The starting design was a 64-residue minibinder against RimP, a bacterial ribosome maturation factor.

Target: MALPPELERIVLDVIKERGCRLYHAELKGNRLEVYIEKQGGASVGDCEAVSRNLSLNLKTARDEWRDIMLDISTPGIERRLYSTEHYRSALGQNVEIRGKGKEEMFEGSLKEVDEDGILIESHTGVGRRISYNEILSAQVKLTTEELFKRR

Starting binder: MEEEVILKIRIGGREYEVPVLAESYEEALKKIREIAEEAEKLNIEFTIAYRFEGREIVNNFPPR

The binder's fourth strand ran alongside the target strand from Met69 to Thr74, joined to it by backbone hydrogen bonds. Binder side chains also leaned on the adjacent target helix, with Phe46, Ile48 and Phe61 gathered around its Val44. All structures and binding effects here were computed, so however plausible they look, none is a measurement.

I call the best design at each point the template, and every mutant was built from it and compared with it.

## Mutant 1: Glu40→Met and Phe61→Met

Glu40, on the binder's helix, only grazed target residues Ala42 to Val44, while Phe61, on the fourth strand, rested against target Val44, Cys47 and Thr74. The predicted call was much weaker binding. No reliable pose emerged, so there were no new contacts to read. Losing the rigid ring may have mattered, but the paired swaps left that open.

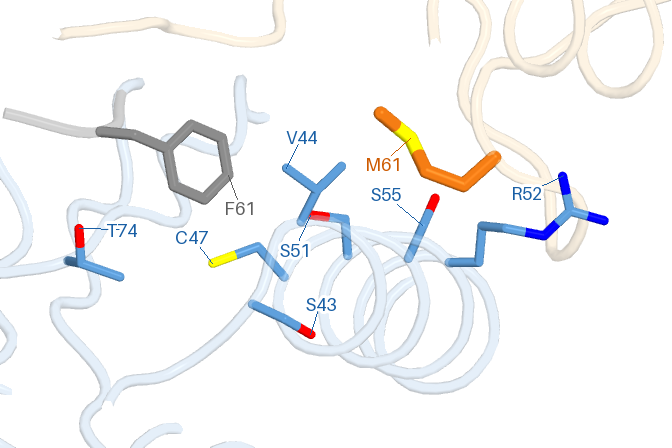
Phe61→Met overlaid on the template's pose near target Val44, Cys47 and Thr74, with the old side chain gray, the new one orange and target residues blue. Throughout, dashed lines are the polar contacts of just the one model drawn; the text counts only contacts that most of the models share.

## Mutant 2: Phe52→Gln and Ile57→Gln

Binder Phe52, on the third strand, lay against target Arg52, Ser55 and Leu56, and Ile57, on the fourth, met target Ser51. The predicted outcome was a loss of binding. Neither glutamine held a steady contact, and the binder sat differently. Replacing two hydrophobic side chains with polar ones probably loosened its seat on the target helix.

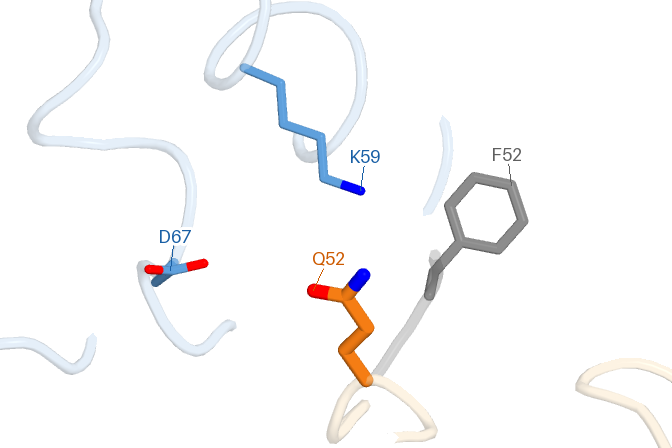
Phe52→Gln with the template overlaid on the mutant's pose, showing target Lys59 and Asp67.

## Mutant 3: Glu40→Gln and Pro62→Lys

Binder Glu40 hardly reached the target, and Pro62, in the tail loop, sat on target Thr74 and Gly76. Against the template, this mutant was predicted to be the stronger binder. Gln40 settled against target Ser43 and Val44 and hydrogen-bonded to the Val44 backbone. Lys62 lay on target Pro75 and Gly76 and made a backbone hydrogen bond to Thr74.

Unlike proline, lysine has a backbone NH to donate, so either swap could have helped. Together they apparently outweighed the loss of binder Asn60's side-chain hydrogen bonds, and both went into the template.

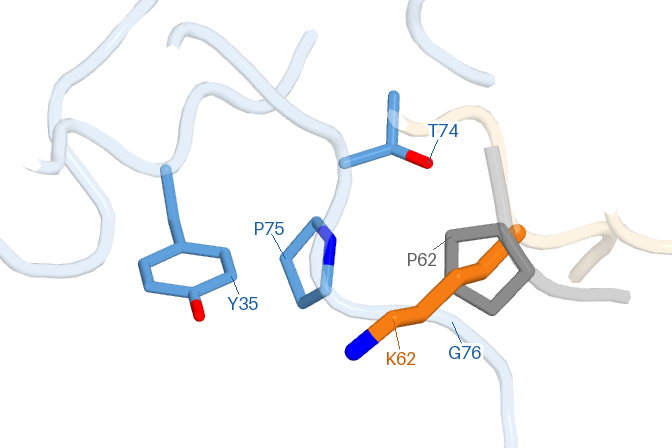
Pro62→Lys beside target Tyr35, Thr74, Pro75 and Gly76.

## Mutant 4: Arg33→Gln and Phe61→Arg

Arg33, on the binder's helix, formed a salt bridge with target Glu48 but also sat near the like-charged Arg18 and Arg52. Binder Phe61 now touched target Ser43 and Val44. The modelled effect on binding was strongly negative. The pose changed, with Gln33 only brushing Val44 and Arg61 finding no stable partner. Any relief from repulsion seemed too small to pay for losing both the salt bridge and the ring.

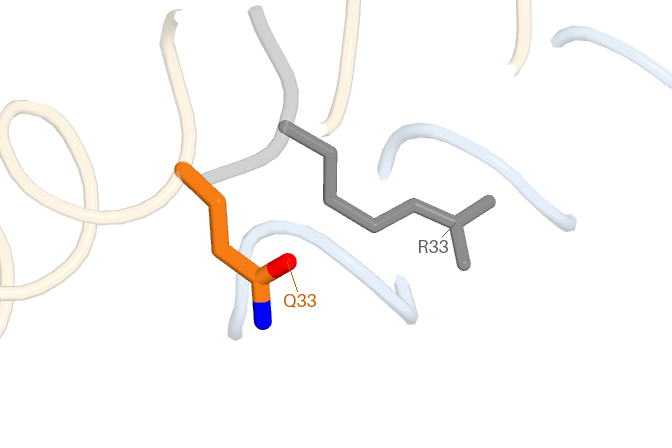
Arg33→Gln with the template overlaid on the mutant's pose, and no target residue near enough to draw.

## Mutant 5: Asn59→Leu

Asn59, on the binder's fourth strand, touched target Cys47 and hydrogen-bonded to Ser51 and the Ile72 backbone. With leucine there, predicted binding went up. Leu59 nestled against target Val44, Cys47 and Glu48, while neighboring binder Asn60 regained its hydrogen bond to Asp71 and added a backbone one with Ile72.

This sheltered spot probably rewarded hydrophobic packing more than hydrogen bonds that an amide could also make with water. Leu59 joined Gln40 and Lys62 in the template.

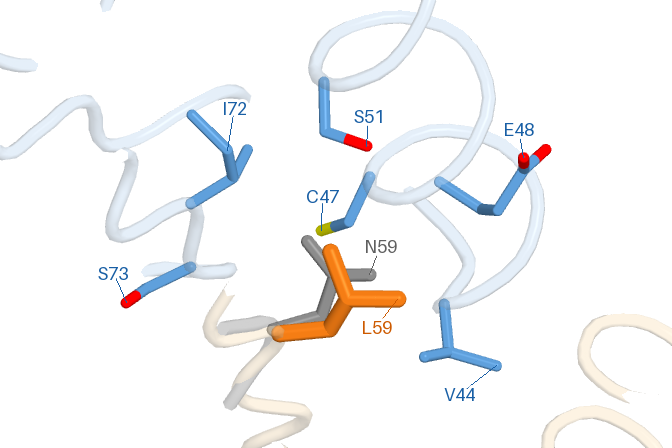
Asn59→Leu among target Val44, Cys47, Glu48, Ser51 and Ile72.

## Mutant 6: Ala36→Ile and Glu56→Asp

Ala36, on the binder's helix, touched target Val44. Glu56, on the fourth strand, lay against target Met69 and paired with the Leu70 backbone. The prediction was that these swaps left binding about unchanged. Ile36 reached Glu48 as well as Val44, and Asp56 kept the same partners, as one might expect where the backbone makes the hydrogen bond. Neither swap was kept.

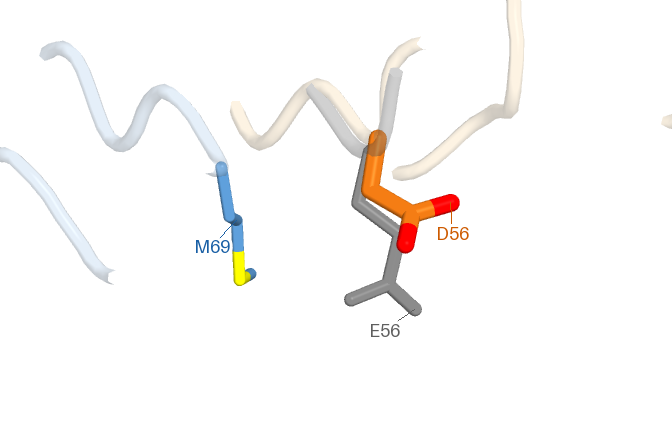
Glu56→Asp next to target Met69.

## Mutant 7: Leu29→Phe and Arg55→Gln

Leu29, on the binder's helix, leaned on target Arg52. Arg55, on the fourth strand, hydrogen-bonded to the target backbone at Ser55, Arg66 and Ile68 and to the Ser55 side chain, and it also touched Leu70. The computed verdict was reduced binding. Phe29 shifted to Glu48, and Gln55 kept hydrogen bonds only to Ser55 and Ile68. The shorter, neutral amide probably could not replace arginine's spread of donors, though Phe29 may have contributed.

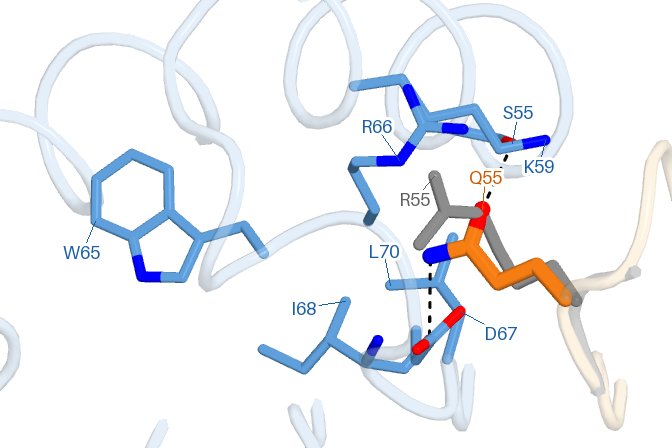
Arg55→Gln near target Ser55, Lys59, Arg66, Ile68 and Leu70.

## Mutant 8: Leu29→Phe and Arg55→Leu

Here binder Leu29 again gave up its place on target Arg52, and Arg55 traded its hydrogen-bonding group for a hydrocarbon. The expected result was a large loss of binding. Leu55 touched target Ser55 and Arg66 without any hydrogen bonds, and binder Arg33 lost its salt bridge. Since Phe29 was shared with the previous mutant, the steeper drop pointed to leucine suiting this polar site less than glutamine did.

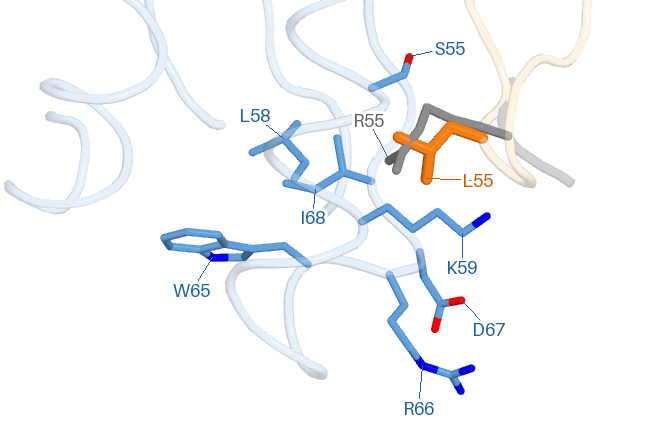
Arg55→Leu near target Ser55, Leu58, Arg66 and Ile68.

## Mutant 9: Lys62→Trp

Lys62, in the binder's tail, lay on target Pro75 and made a backbone hydrogen bond to Thr74. Compared with the template, the tryptophan version was predicted to bind more weakly. Trp62 hydrogen-bonded to the Thr74 backbone but no longer covered Pro75, and binder Phe46 and Leu59 came off target Val44. The bulky ring may have nudged the binder out of its best fit.

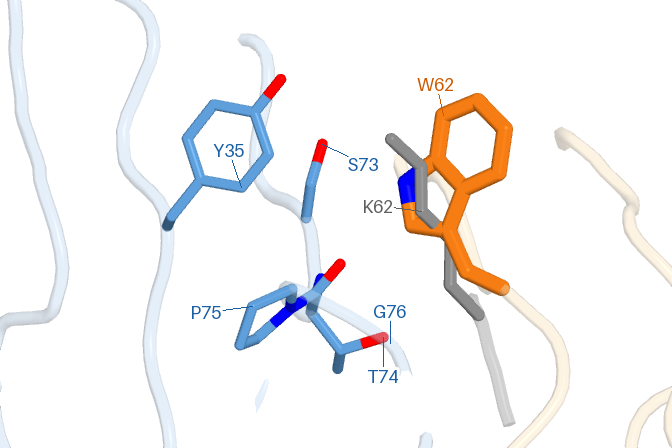
Lys62→Trp beside target Tyr35, Thr74, Pro75 and Gly76.

## Mutant 10: Glu37→Asp and Leu59→Met

Glu37, on the binder's helix, skimmed target Val44 and Gly45, while Leu59 sat against Val44, Cys47 and Glu48. The predicted effect on binding was negative. Asp37 stayed marginal, and Met59 kept Cys47 and Glu48 but lost Val44, as did binder Phe46. Branched leucine may have filled the space better than flexible methionine, although Asp37 could have shared the blame.

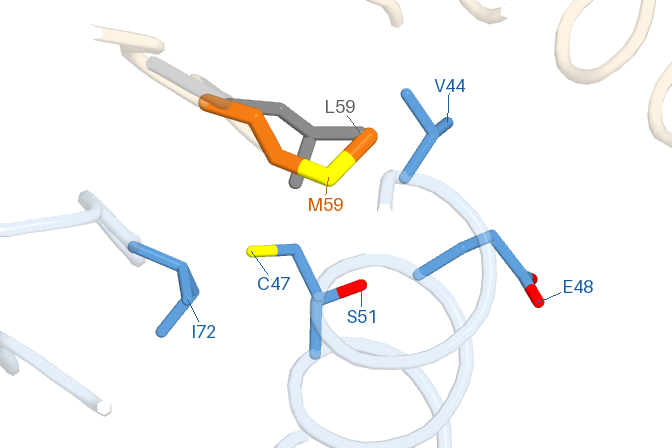
Leu59→Met among target Val44, Cys47, Glu48, Ser51 and Ile72.

## Mutant 11: Arg55→Ile

This time binder Arg55, with its hydrogen bonds to target Ser55, Arg66 and Ile68, was changed alone. Modelled binding went down. Ile55 touched only target Leu56, and the hydrogen bonds disappeared. With no second swap involved, this showed arginine's value directly, and the likely reason was that backbone carbonyls need donors, which isoleucine's side chain lacks.

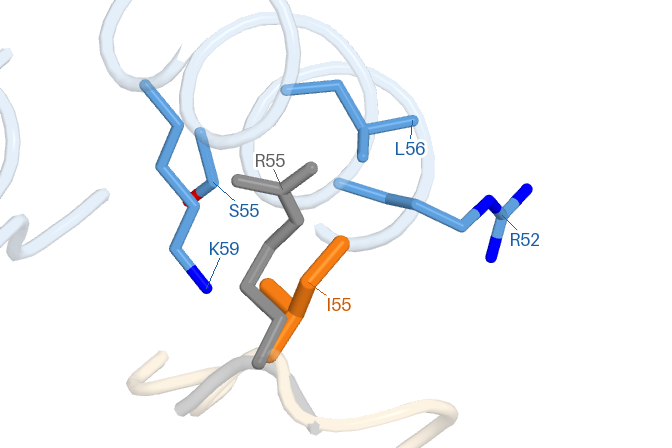
Arg55→Ile with the template overlaid on the mutant's pose, showing target Arg52, Ser55, Leu56 and Lys59.

## Mutant 12: Arg55→Lys and Ile57→Leu

Binder Arg55 linked the target's helix to the loop around Arg66, and Ile57 rested on target Ser51 and Leu70. These conservative swaps were predicted to weaken binding sharply. Lys55 still hydrogen-bonded to the Arg66 and Ile68 backbone but lost Ser55, and Leu57 kept the old partners.

Between them, binder Glu56 lost its pairing with target Leu70 and its contact with Met69. That end of the strand seemed to have frayed, whether from lysine's narrower bonding or the loss of strand-favoring isoleucine.

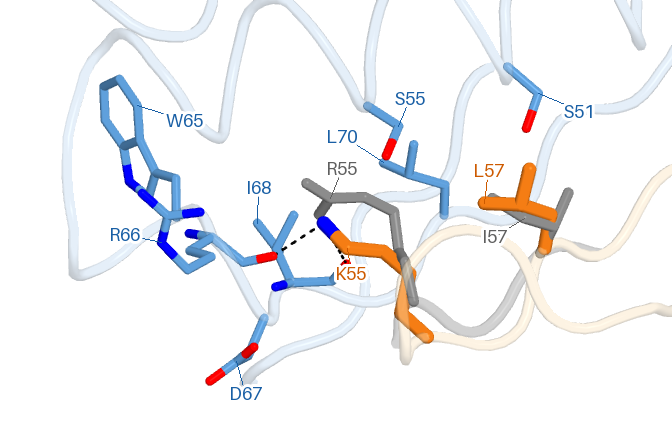
Arg55→Lys and Ile57→Leu near target Ser51, Ser55, Arg66, Ile68 and Leu70.

## Mutant 13: Asn60→Arg

Asn60, on the binder's fourth strand, hydrogen-bonded to target Asp71 and Ser73, and its backbone paired with Ile72 and Thr74. The predicted call was no real change in binding. Arg60 preserved the pairing and formed a salt bridge with Asp71, but it also came close to target Arg31. Attraction and repulsion may have roughly cancelled, and Asn60 stayed.

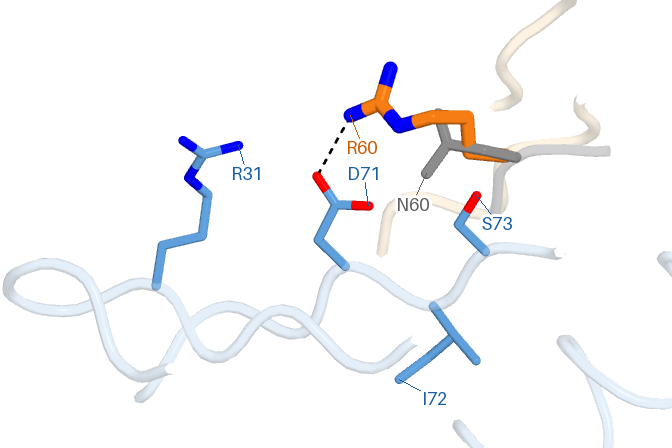
Asn60→Arg near target Arg31, Asp71, Ile72 and Ser73.

## Mutant 14: Phe61→Glu

In the current template, binder Phe61 made only glancing contact with target Ala42, Val44 and Thr74. The computed outcome was a severe loss of binding. No dependable pose was found. The ring's sparse contacts did not explain so large an effect. It may have supported the binder's own packing, or a charge may have been unwelcome beside this hydrophobic patch.

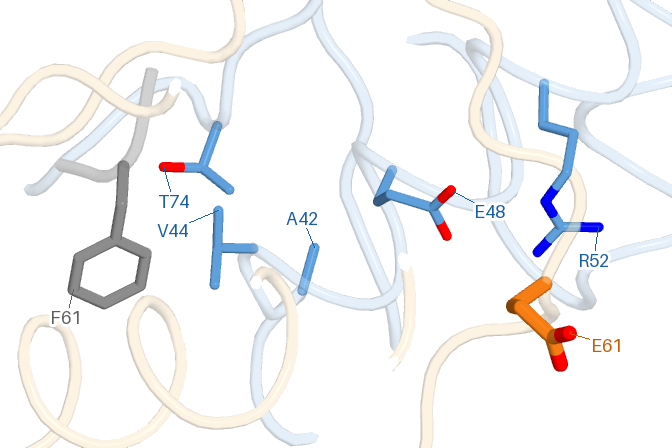
Phe61→Glu overlaid on the template's pose, with target Ala42, Val44, Glu48, Arg52 and Thr74.

## Mutant 15: Tyr50→Asp and Phe61→Ala

Tyr50, on the binder's third strand, just brushed target Glu48 and Ser51, and Phe61 was similarly light on Val44 and its surroundings. Next to the template, this was expected to be a far weaker binder. Asp50 gained a salt bridge with target Arg52 and Ala61 touched Val44, but binder Gln40 lost its packing on Ser43 and Val44. Removing two aromatic rings may have undermined the binder's face, though their separate costs were unknown.

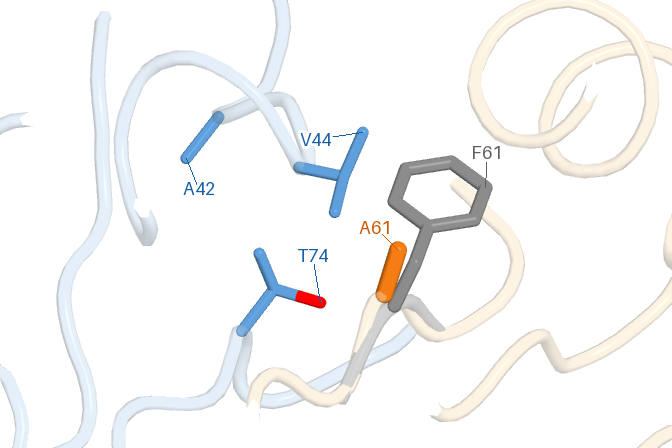
Phe61→Ala beside target Ala42, Val44 and Thr74.

## Mutant 16: Asn60→Asp

Binder Asn60 offered its amide to target Asp71 and Ser73, and this swap put an acid of similar size there. The modelled effect was unfavorable for binding. Asp60 kept the backbone pairing but lost the side-chain hydrogen bonds. It probably suffered both from having no donor and from facing the negative charge of Asp71.

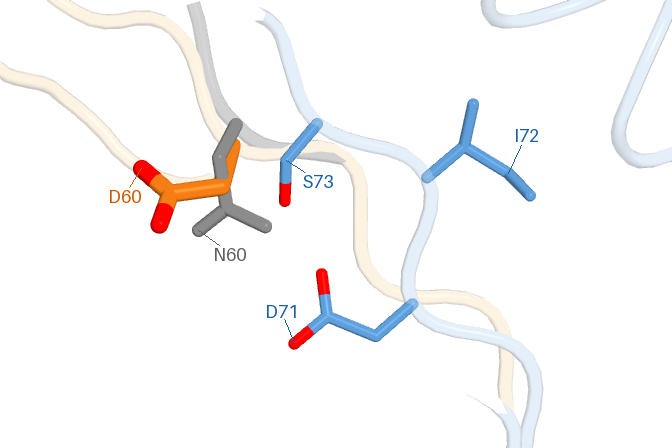
Asn60→Asp next to target Asp71, Ile72 and Ser73.

## Mutant 17: Glu37→Lys

Binder Glu37 sat at the rim of the interface, scarcely touching target Val44 and Gly45. When its charge was reversed, predicted binding fell. Lys37 likewise only grazed Val44, so the contacts offered no explanation.

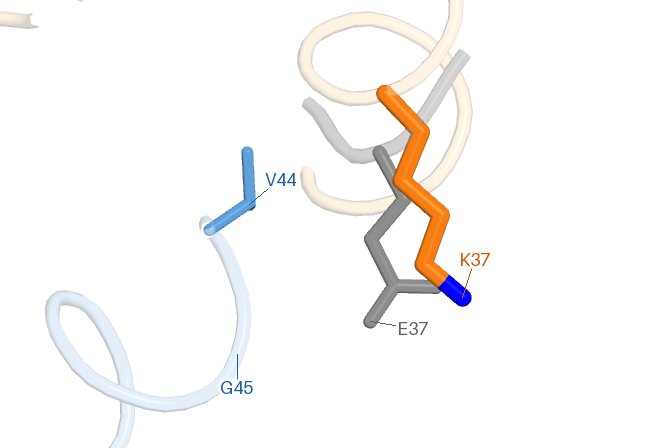
Glu37→Lys near target Val44 and Gly45.

## Mutant 18: Asn60→Trp

The small amide of binder Asn60, hydrogen-bonded to target Asp71 and Ser73, gave way to a large aromatic ring. The prediction was that this weakened binding. Trp60 retained the backbone pairing and lay on Ser73, but made no side-chain hydrogen bonds. Taken with arginine and aspartate, this suggested that the position needed a favorable polar partner for Asp71.

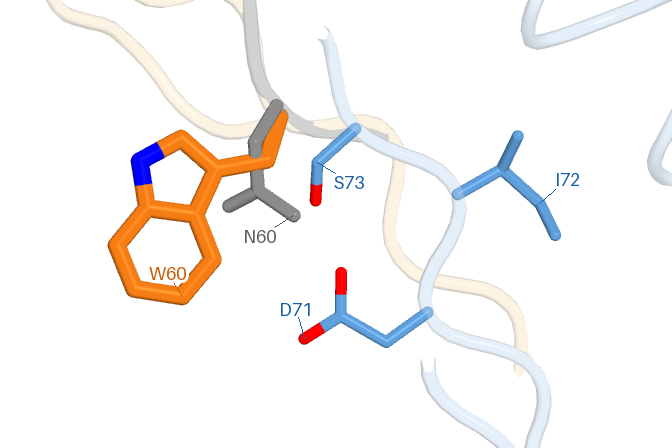
Asn60→Trp next to target Asp71, Ile72 and Ser73.

## What the predictions favored

The best design overall was mutant 5, carrying Glu40→Gln, Asn59→Leu and Pro62→Lys. It had a confidently modelled interface and was predicted to bind better than the start.

Final binder: MEEEVILKIRIGGREYEVPVLAESYEEALKKIREIAEEAQKLNIEFTIAYRFEGREIVLNFKPR

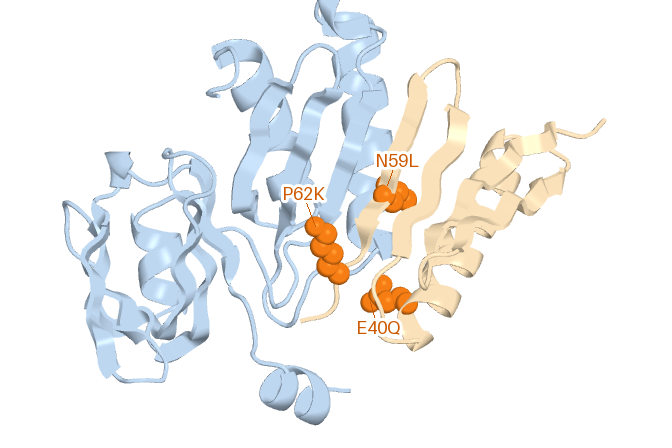
The final complex, with the target pale blue, the binder pale orange and the side chains that differ from the start as orange spheres.

The predictions favored a binder strand paired with target Leu70, Ile72 and Thr74 through positions 56, 58 and 60. Binder position 55 did best with arginine, reaching the target backbone at Ser55, Arg66 and Ile68. Position 59 preferred leucine against target Val44 and Cys47, and position 60 suited asparagine or arginine facing Asp71. Gln40 and Lys62 helped as a pair, while Arg33 and Glu53 supplied salt bridges to target Glu48 and Lys59.

The models argued against hydrophobic replacements at binder position 55, an acid at 60, tryptophan at 60 or 62, lysine at 37, and glutamines at 52 and 57 together. They also favored keeping Phe61 despite its light contacts, since every mutant without it was predicted to bind far more weakly, although only the glutamate swap tested that position alone.